The target is a YbjN domain-containing protein from Bacteria.

Target sequence: MEEQEKREKFERLKFLLEETRFNFFADSDKGVCLIRFGDLQNADFDTVFVYLQGSEFDIIVATLTLLDGEKGYRYPREVYEECLKFNKKVALLKTQFDERYGDIDISYETWLATLPENLEMGIELLVSHGDAFAGELKKMLAGSKVGE

Starting binder, a 91-residue minibinder: MEYFNPHEDRDYFRIMMEVYDKYQDLSIRYKLVFEYSKKDGSVTARNKDGLEITYYRNGKVTYTSKVDPELVEIIAKAMSSFYIELVEKLR

Backbone model:
């Protein structure tokens, strides 16, 4: 895809976010918008990253890291099972394990053609459900450790 | 296509957010979006009302709307402090 076309789609993303209630910071070289949520209780990150994916740069991804890991780290099986249960139970959101970094993330994905109110709602759901789920996972991990 | 993963640039984004946090209240008060470009050597603040102010690493400030000069000075000063600290910490 041409660089100009990518810039135009990123401008569209910024326009959508400007129509939401969120205050955000943009990094134009990385092609990402960052939304700080300073009141999260449980998630390891307090920043939602919003960027574009797909071969046509037409899929918005908003993501929050719930458990920050490192390459090669593996969680107890029950953590992965809870992620799958979450995905079945909660609409619009998906949890995922990124084996490259050993993290559990949660994401909201939608088309760039979406409406600002849908993007706003999706990010609000991402943060509220994500932070609550991070708390559940951390409680599970604390209960499985000896001597913690 | 691979997911964008903040871990590839973990320290970079951590530093950016630490610096940006000092200016978030200003950004919220004036409803500004701050945008950094390493390629251009600049930080831009803009809002929906057509305000757009850019600070460049050489100290130049540009703006594209009629804005109270005192407001321009306040925002540009904050943007210069933000830019200088960001570049220093990313070095």
């Amino acid at each position: 895809m041409e660089e100009q076309e990518k810039r135009e789609k990123f401008e569209r993303l910024k326009f959508l976010l400007e129509e939401t209630r969120f205050n955000f910071f943009a990094d134009s070289d990385k092609g990402v918008c960052l939304i700080r949520f300073g009141d999260l209780q449980n998630a390891d990150f307090d920043t939602v990253f919003v960027y574009l994916q797909g071969s046509e740069f037409d899929i918005i991804v908003a993501t929050l890291t719930l458990l920050d890991g490192e390459k090669g780290y593996r969680y107890p099986r029950e953590v992965y099972e809870e992620c799958l249960k979450f995905n079945k139970k909660v609409a619009l959101l998906k949890t995922q394990f990124d084996e490259r970094y050993g993290d559990i993330d949660i994401s909201y994905e939608t088309w760039l053609a979406t409406l600002p109110e849908n993007l706003e709602m999706g990010i609000e759901l991402l943060v509220s459900h994500g932070d609550a789920f991070a708390g559940e996972l951390k409680k599970m991990l604390a209960g499985s450790k000896v001597g913690e | 296509m691979e997911y964008f993963n903040p871990h590839e640039d973990r320290d970079y984004f951590r530093i950016m957010m630490e610096v940006y946090d000092k200016y978030q209240d200003l950004s919220i008060r004036y409803k500004l979006v701050f945008e950094y470009s390493k390629k251009d050597g600049s930080v831009t603040a803009r809002n929906k009302d057509g305000l757009e102010i850019t600070y460049y690493r050489n100290g130049k400030v540009t703006y594209t709307s009629k804005v109270d000069p005192e407001l321009v000075e306040i925002i540009a000063k904050a943007m210069s402090s933000f830019y200088i600290e960001l570049v220093e910490k990313l070095r």

Every structure and every effect on binding described here is computed: presumably a reasonable guess, but not a measurement.

### Glu8→Ala/Glu35→Pro

Quick sanity check on Glu8→Ala/Glu35→Pro, tried on the starting design: gain, loss, or wash? In the binder's first helix, Glu8 forms a salt bridge with the target's Arg100. In its first strand, Glu35 pairs with the target's Lys14 and packs on Ala26 and Ser28, though the target's Glu11 is uncomfortably close.

A large predicted loss, so the baseline stays as it is. The model no longer places the binder with confidence, so there are no new contacts to read. Proline fits poorly within a strand, which may be part of the reason, but alanine also gives up a charge and the two mutations aren't separated.

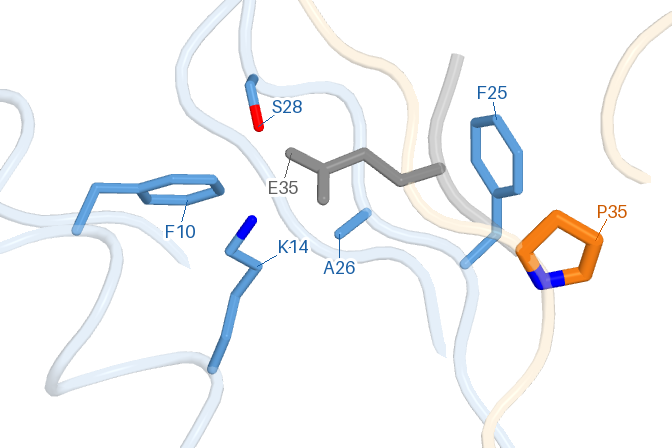
Close-up of Glu35→Pro, with the old side chain in gray, the new one in orange and the target's Phe10, Lys14, Phe25, Ala26 and Ser28 in blue. Dashes in these pictures mark polar contacts in a single prediction; the text counts only contacts that most of the models share.

### Met16→Phe/Phe34→Ile

Is binding to the target preserved in the Met16→Phe/Phe34→Ile variant? Met16, in the first helix, packs on the target's Phe25 and Asp27. Phe34, in the first strand, also packs on Phe25, while its backbone pairs with that of Ala26.

Yes, essentially preserved by prediction, and the baseline is kept. Phe16 holds the old contacts and reaches the target's Leu34. Ile34 still packs on Phe25, and its backbone now pairs with both Phe24 and Ala26. Elsewhere, binder residues Tyr20 and Ser27 lose their hydrogen bonds to the target's Asn23. Both mutations exchange one hydrophobic side chain for another, which probably explains the small effect.

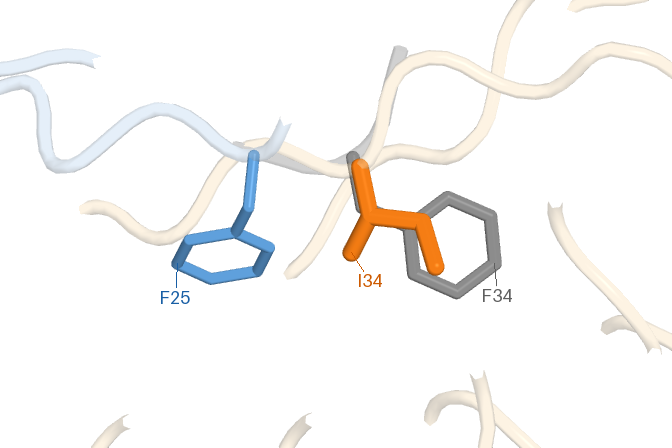
Close-up of Phe34→Ile beside the target's Phe25.

### Glu2→Ile/Leu32→Ala

How does Glu2→Ile/Leu32→Ala alter the way the binder recognises the target? Glu2 lies in the opening loop and has no steady contact. Leu32 sits in the loop before the first strand, where its backbone hydrogen-bonds to the target's Asn23.

Recognition worsens, and by a large margin in the prediction; the baseline is unchanged. Ile2 gains packing on the target's Gln53, but Ala32 loses its hold on Asn23. The contacts that Tyr20, Ser27 and Ile28 make with Asn23 disappear too. Perhaps the smaller alanine leaves this loop less well anchored, though the pair doesn't show which mutation is to blame.

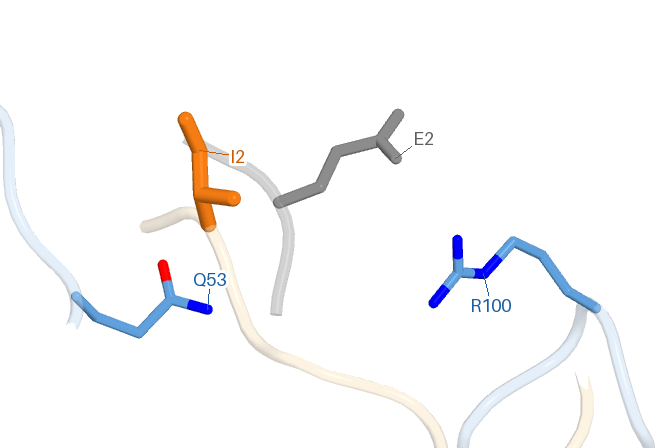
Close-up of Glu2→Ile, with the target's Gln53 and Arg100.

### His7→Leu/Ser37→Asn

Is the His7→Leu/Ser37→Asn variant a stronger binder? His7, in the opening loop, hydrogen-bonds to the target's Asp68 and Asp103 and packs on Tyr101. Ser37, at the end of the first strand, only grazes Ser28 and Asp29.

No, it's predicted to be a much weaker binder, and the baseline stands. Leu7 keeps only a backbone hydrogen bond to Tyr101, and Asn37 makes no more than light contact with Asp29. Leucine's side chain can't hydrogen-bond to the aspartates, a likely contributor. Contacts with Asn23 are lost here as well, so the cause may not be local.

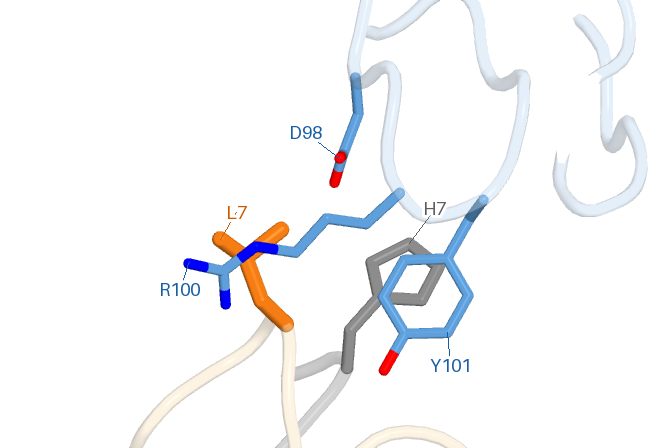
Close-up of His7→Leu, with the old binder laid onto the new pose and the target's Asp98, Arg100 and Tyr101 shown.

### Phe4→Met/Tyr36→Glu

Up, down, or flat: binding after Phe4→Met/Tyr36→Glu? Phe4, in the opening loop, packs on the target's Val32, Phe49 and Tyr51, and its backbone hydrogen-bonds to Tyr51. Tyr36, in the first strand, packs on Phe25 while its backbone pairs with Ala26 and Ser28.

Down, and far down, in the prediction; the baseline remains. The binder again has no reliable placement, so the new contacts can't be described. A charged glutamate is a poor match for a spot against Phe25, which may account for much of this, but Phe4 changes at the same time.

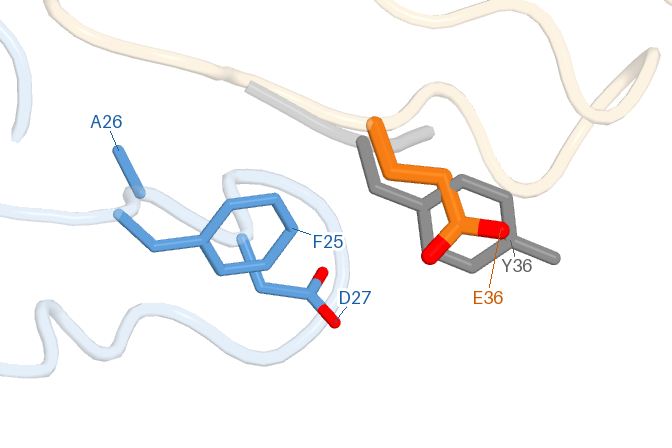
Close-up of Tyr36→Glu, with the target's Phe25, Ala26 and Asp27.

### Pro6→Lys/Phe34→Ile

Quick sanity check on Pro6→Lys/Phe34→Ile: gain, loss, or wash? Pro6, in the opening loop, packs on the target's Phe49. Phe34→Ile returns from an earlier variant, at the strand position that packs on Phe25.

A predicted gain. Both mutations are carried forward, and this variant is the new baseline. The binder's Lys6 forms salt bridges with the target's Asp103 and Asp105 and a hydrogen bond to Thr65. Ile34 keeps its packing on Phe25 and its backbone pairing with Ala26. A positive charge suits this acidic patch, so lysine is the likelier source of the gain, especially as Phe34→Ile was part of a roughly neutral pair before. It hasn't been tested alone.

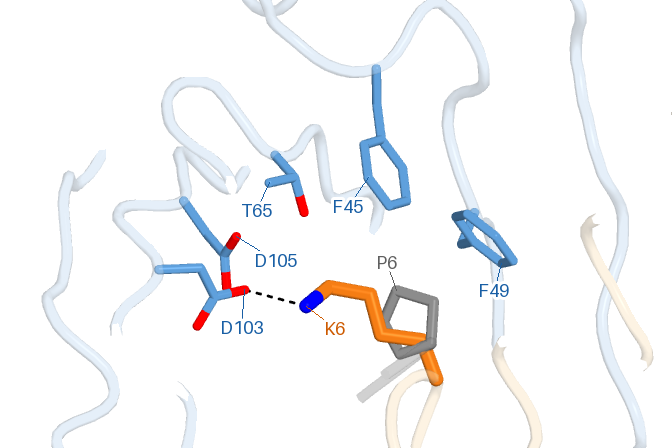
Close-up of Pro6→Lys, with the target's Phe45, Phe49, Thr65, Asp103 and Asp105.

### Gln24→Tyr/Glu35→Tyr

Is binding to the target preserved in the Gln24→Tyr/Glu35→Tyr variant? Gln24, late in the first helix, packs on the target's Arg36. Glu35 still has its salt bridge with Lys14 and its packing on Ala26 and Ser28.

Yes, essentially preserved in the model, so the baseline doesn't move. Tyr24 packs on Arg36 and adds a side-chain hydrogen bond to that residue's backbone. Tyr35 packs on the target's Lys14, Phe24 and Ala26 and hydrogen-bonds to Glu18, but has no charge to pair with Lys14. The new aromatic contacts may simply offset the lost salt bridge.

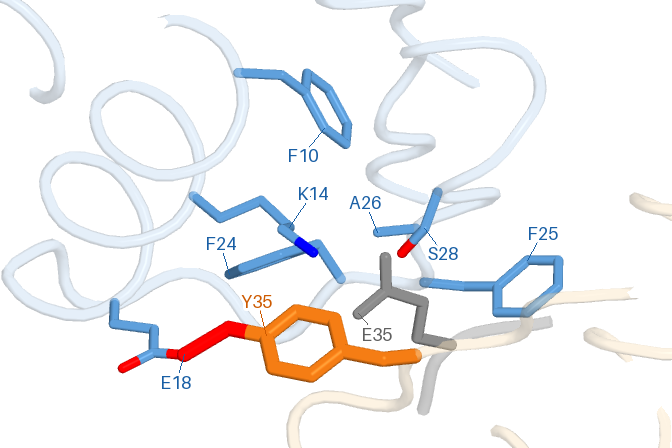
Close-up of Glu35→Tyr, with the target's Phe10, Lys14, Glu18, Phe24, Phe25, Ala26 and Ser28.

### Tyr12→Arg/Val33→Ala

How does Tyr12→Arg/Val33→Ala alter the way the binder recognises the target? Tyr12, in the first helix, hydrogen-bonds to the target's Asp27 and packs on Asp27 and Lys30. Val33, at the start of the first strand, packs on Glu18 and Phe24.

Recognition improves in the prediction, and this variant, with both mutations, becomes the baseline. Arg12 forms salt bridges with the target's Asp27 and Asp29 while still packing on Lys30. Ala33 keeps Phe24 but lets go of Glu18. A positive charge facing two aspartates is the plainest explanation, though the contribution of Ala33 isn't isolated.

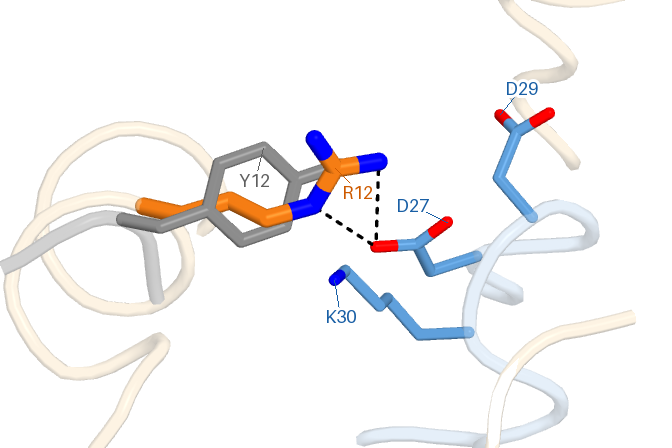
Close-up of Tyr12→Arg, with the target's Asp27, Asp29 and Lys30.

### Lys39→Glu/Ala78→Glu

Is the Lys39→Glu/Ala78→Glu variant a stronger binder? Lys39, in the loop after the first strand, has a backbone hydrogen bond to the target's Asp29 and sits near the like-charged Arg7. Ala78, in the second helix, has no steady contact.

No, it's a far weaker binder by prediction, and the baseline holds. Neither new glutamate settles against the target. Ser27 also loses its backbone hydrogen bond to Asn23, and Arg46 its salt bridge with Glu18. Repulsion between Glu39 and Asp29 may contribute, but the nearby Arg7 should favor a negative charge, so the contacts don't fully explain so large a drop.

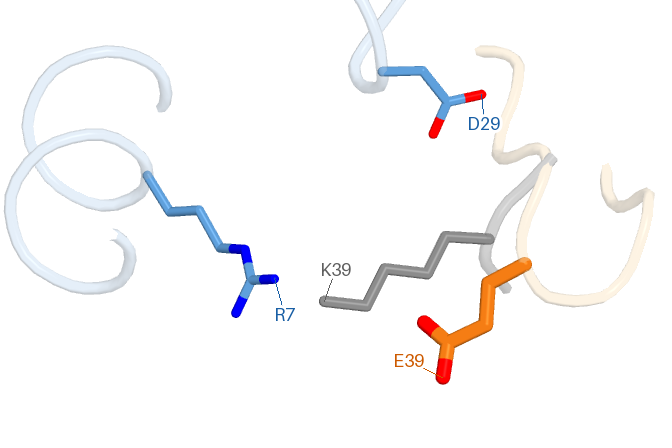
Close-up of Lys39→Glu, with the target's Arg7 and Asp29.

### Met16→Phe/Lys38→Glu

Up, down, or flat: binding after Met16→Phe/Lys38→Glu? Met16 packs on the target's Phe25 and Asp27, as in the starting design. Lys38, in the loop after the first strand, hydrogen-bonds to Asp29 through its backbone.

Flat in the prediction, with the baseline unchanged. Phe16 makes the same contacts as methionine. Glu38 keeps the backbone hydrogen bond, even though its negative charge now lies close to Asp29. Since that bond doesn't rely on the side chain, the position may be fairly forgiving.

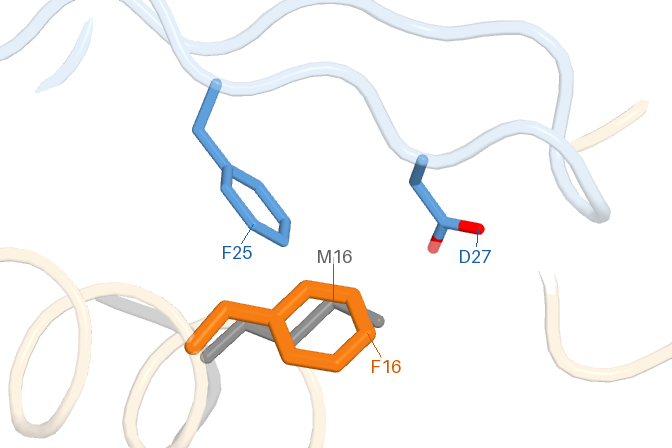
Close-up of Met16→Phe, with the target's Phe25 and Asp27.

### Met17→Leu/Arg46→Val

Quick sanity check on Met17→Leu/Arg46→Val: gain, loss, or wash? Met17, in the first helix, packs on the target's Leu34 and Arg36. Arg46, in the second strand, forms a salt bridge with Glu18, despite having Lys14 nearby.

A plain loss, as modelled, so the baseline stays. Leu17 keeps both neighbors and adds Thr47. Val46 still packs on Glu18 but can't pair with its charge. The lost salt bridge is therefore the likelier culprit, although the mutations weren't tried separately.

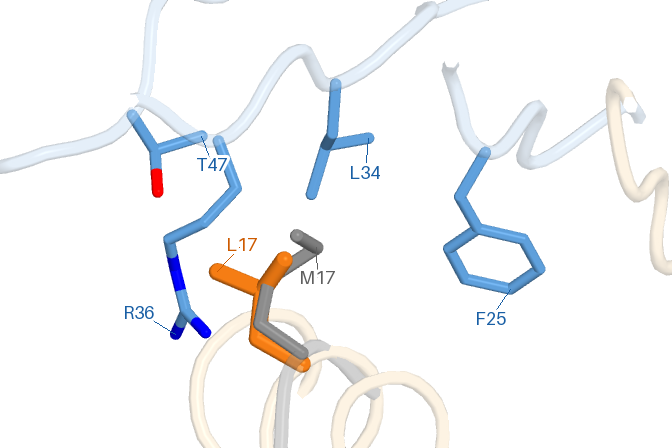
Close-up of Met17→Leu, with the target's Phe25, Leu34, Arg36 and Thr47.

### Ala33→Met/Phe82→Tyr

Is binding to the target preserved in the Ala33→Met/Phe82→Tyr variant? Ala33 packs on the target's Phe24 from the first strand. Phe82 packs on Phe25 from the second helix.

No, it's greatly reduced in the prediction, and the baseline is retained. Met33 still packs on Phe24, but Tyr82 has no steady contact, and the backbone hydrogen bonds from Ser27 and Leu32 to Asn23 are gone. Tyrosine's added hydroxyl may be unwelcome in a hydrophobic spot, while the bulkier Met33 could also be disruptive.

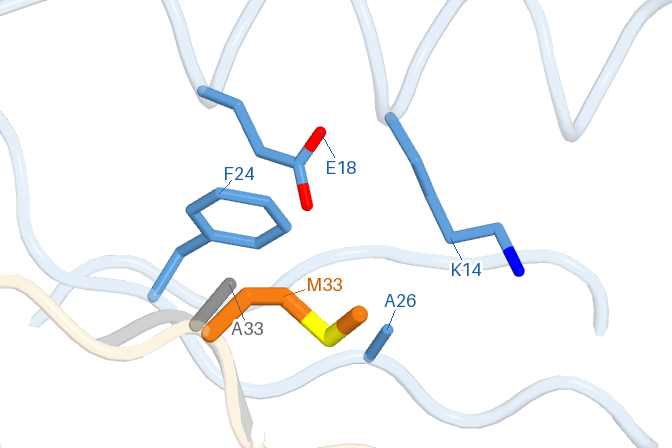
Close-up of Ala33→Met, with the target's Lys14, Glu18, Phe24 and Ala26.

### Met1→Phe/Tyr36→Phe

How does Met1→Phe/Tyr36→Phe alter the way the binder recognises the target? Met1 packs on the target's Arg7, Phe10, Gly31 and Phe57, with a backbone hydrogen bond to Glu3. Tyr36 packs on Phe25 and pairs through its backbone with Ala26 and Ser28.

Recognition is essentially unchanged in the model, and so is the baseline. Phe1 keeps the packing and adds the target's Lys6, but loses the bond to Glu3. Phe36 retains every contact listed for tyrosine. This suggests that the aromatic ring at position 36 matters more than its hydroxyl.

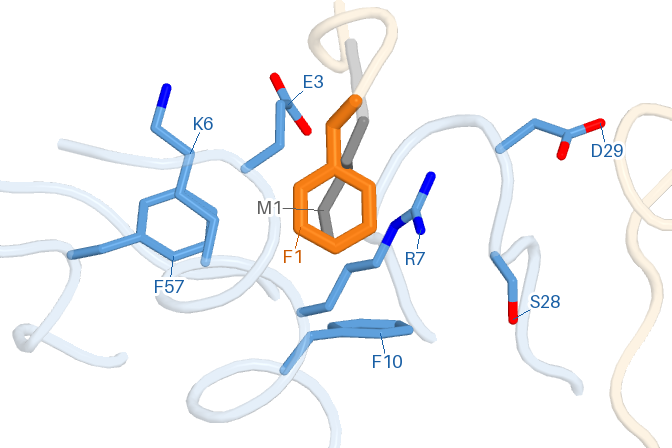
Close-up of Met1→Phe, with the target's Glu3, Lys6, Arg7, Phe10, Ser28, Asp29 and Phe57.

### Met1→Glu/Phe13→Asn

Is the Met1→Glu/Phe13→Asn variant a stronger binder? Met1 has the contacts just described. Phe13, in the first helix, packs on the target's Asp27, Lys30, Val32, Leu34 and Phe49.

No, it's predicted to bind about as well, and the baseline stays put. Glu1 merely brushes Gly54 and Ser55, and Asn13 keeps only Phe49. So much lost packing would ordinarily be expected to hurt, and the contacts don't explain why it doesn't here.

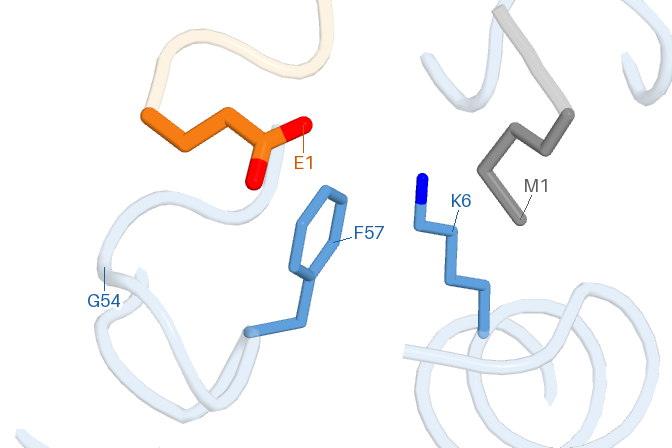
Close-up of Met1→Glu, with the old binder laid onto the new pose and the target's Lys6, Gly54 and Phe57 shown.

### Phe4→Leu/Ala33→Gly

Up, down, or flat: binding after Phe4→Leu/Ala33→Gly? Phe4 packs on the target's Val32, Phe49 and Tyr51, and Ala33 on Phe24.

Down in the prediction, so the baseline is kept. Leu4 has only slight contact with Arg100, and Gly33 only skims Phe24. Leu32 also loses its backbone hydrogen bond to Asn23. Leucine lacks the aromatic ring that filled this hydrophobic site, a probable factor, but glycine may contribute through its flexibility.

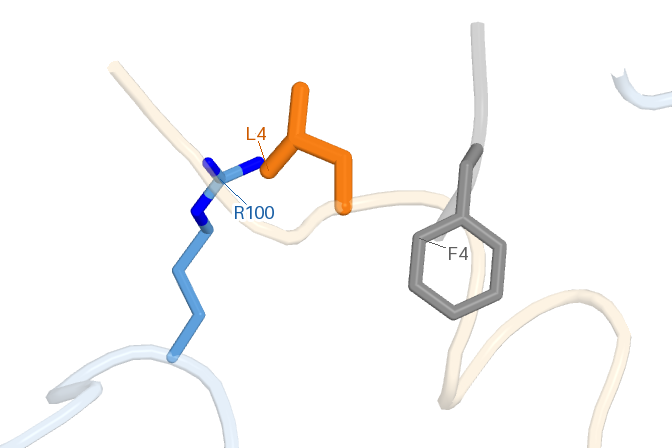
Close-up of Phe4→Leu, with the old binder laid onto the new pose and the target's Arg100 shown.

### Arg12→His/Phe13→Tyr

Quick sanity check on Arg12→His/Phe13→Tyr: gain, loss, or wash? Arg12 holds salt bridges with the target's Asp27 and Asp29, and Phe13 packs broadly beside it.

A large loss, by prediction, and the baseline remains. His12 has only faint contact with Asp27. Tyr13 keeps all of phenylalanine's packing and adds a hydrogen bond to Asp27. That points to position 12, where histidine is shorter than arginine and often uncharged, though the pair isn't split.

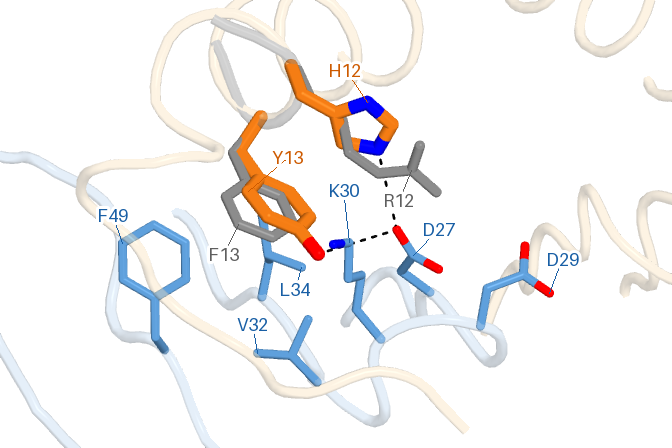
Close-up of Arg12→His/Phe13→Tyr, with the target's Asp27, Asp29, Lys30, Val32, Leu34 and Phe49.

### Gln24→Glu/Ser37→Ala

Is binding to the target preserved in the Gln24→Glu/Ser37→Ala variant? In the baseline, Gln24 has no steady contact, and Ser37 lightly touches the target's Ser28 and Asp29.

No, it's sharply reduced in the prediction, and the baseline is unchanged. Glu24 still makes no steady contact, and Ala37 touches the same two residues. Elsewhere, Arg12 loses its salt bridge with Asp29 and Tyr20 its packing on Phe24. Nothing at the mutated positions accounts for so large an effect.

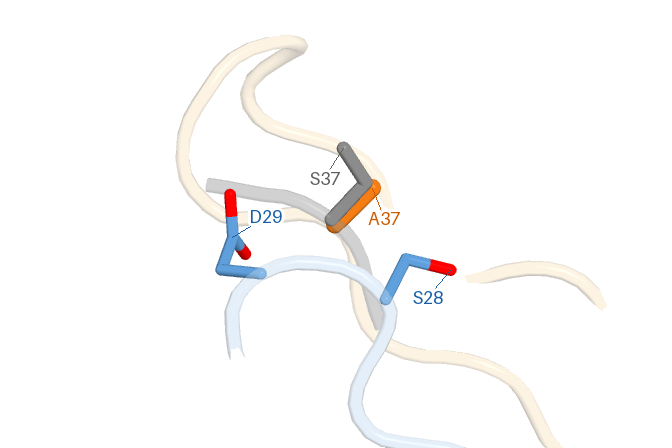
Close-up of Ser37→Ala, with the target's Ser28 and Asp29.

### The best design

Which variant finishes as the overall best? It's the one carrying Pro6→Lys, Phe34→Ile, Tyr12→Arg and Val33→Ala, and it's predicted to bind far better than the starting design.

Final sequence: MEYFNKHEDRDRFRIMMEVYDKYQDLSIRYKLAIEYSKKDGSVTARNKDGLEITYYRNGKVTYTSKVDPELVEIIAKAMSSFYIELVEKLR

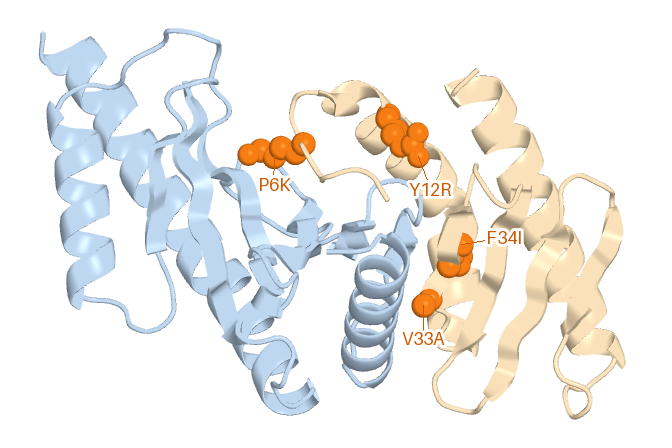
The whole final complex, with the target in pale blue, the binder in pale orange and the side chains that differ from the start as orange spheres.

### What this target wants from a binder

What do the predictions favor? First, positive charge opposite the target's acids: Lys6 facing Asp103 and Asp105, and Arg12 facing Asp27 and Asp29. Both arrived in improved pairs, and replacing Arg12 with histidine was part of a large loss. Arg46, opposite Glu18, looks worth keeping for the same reason.

Second, hydrophobic side chains around the target's Phe25. Position 16 accepts methionine or phenylalanine, position 34 phenylalanine or isoleucine, and position 36 tyrosine or phenylalanine. Phe82 seems best left alone. At position 4, phenylalanine is favored over methionine and leucine, although both were tested only in pairs.

Third, an intact first strand and adjoining loops, whose backbones bond to Asn23, Phe24, Ala26, Ser28 and Asp29. Avoid proline at position 35 and glutamate at 36, both found in variants with no reliable placement. Be cautious at 32, 33, 37 and 39, where the changes tested after Ala33 was adopted, and those at 32 and 37 before it, all came in losing pairs. His7 also appears useful beside the target's aspartates.

Positions 1 and 38 look more tolerant. So does 13, despite its broad packing, a reminder that contacts alone don't settle the outcome.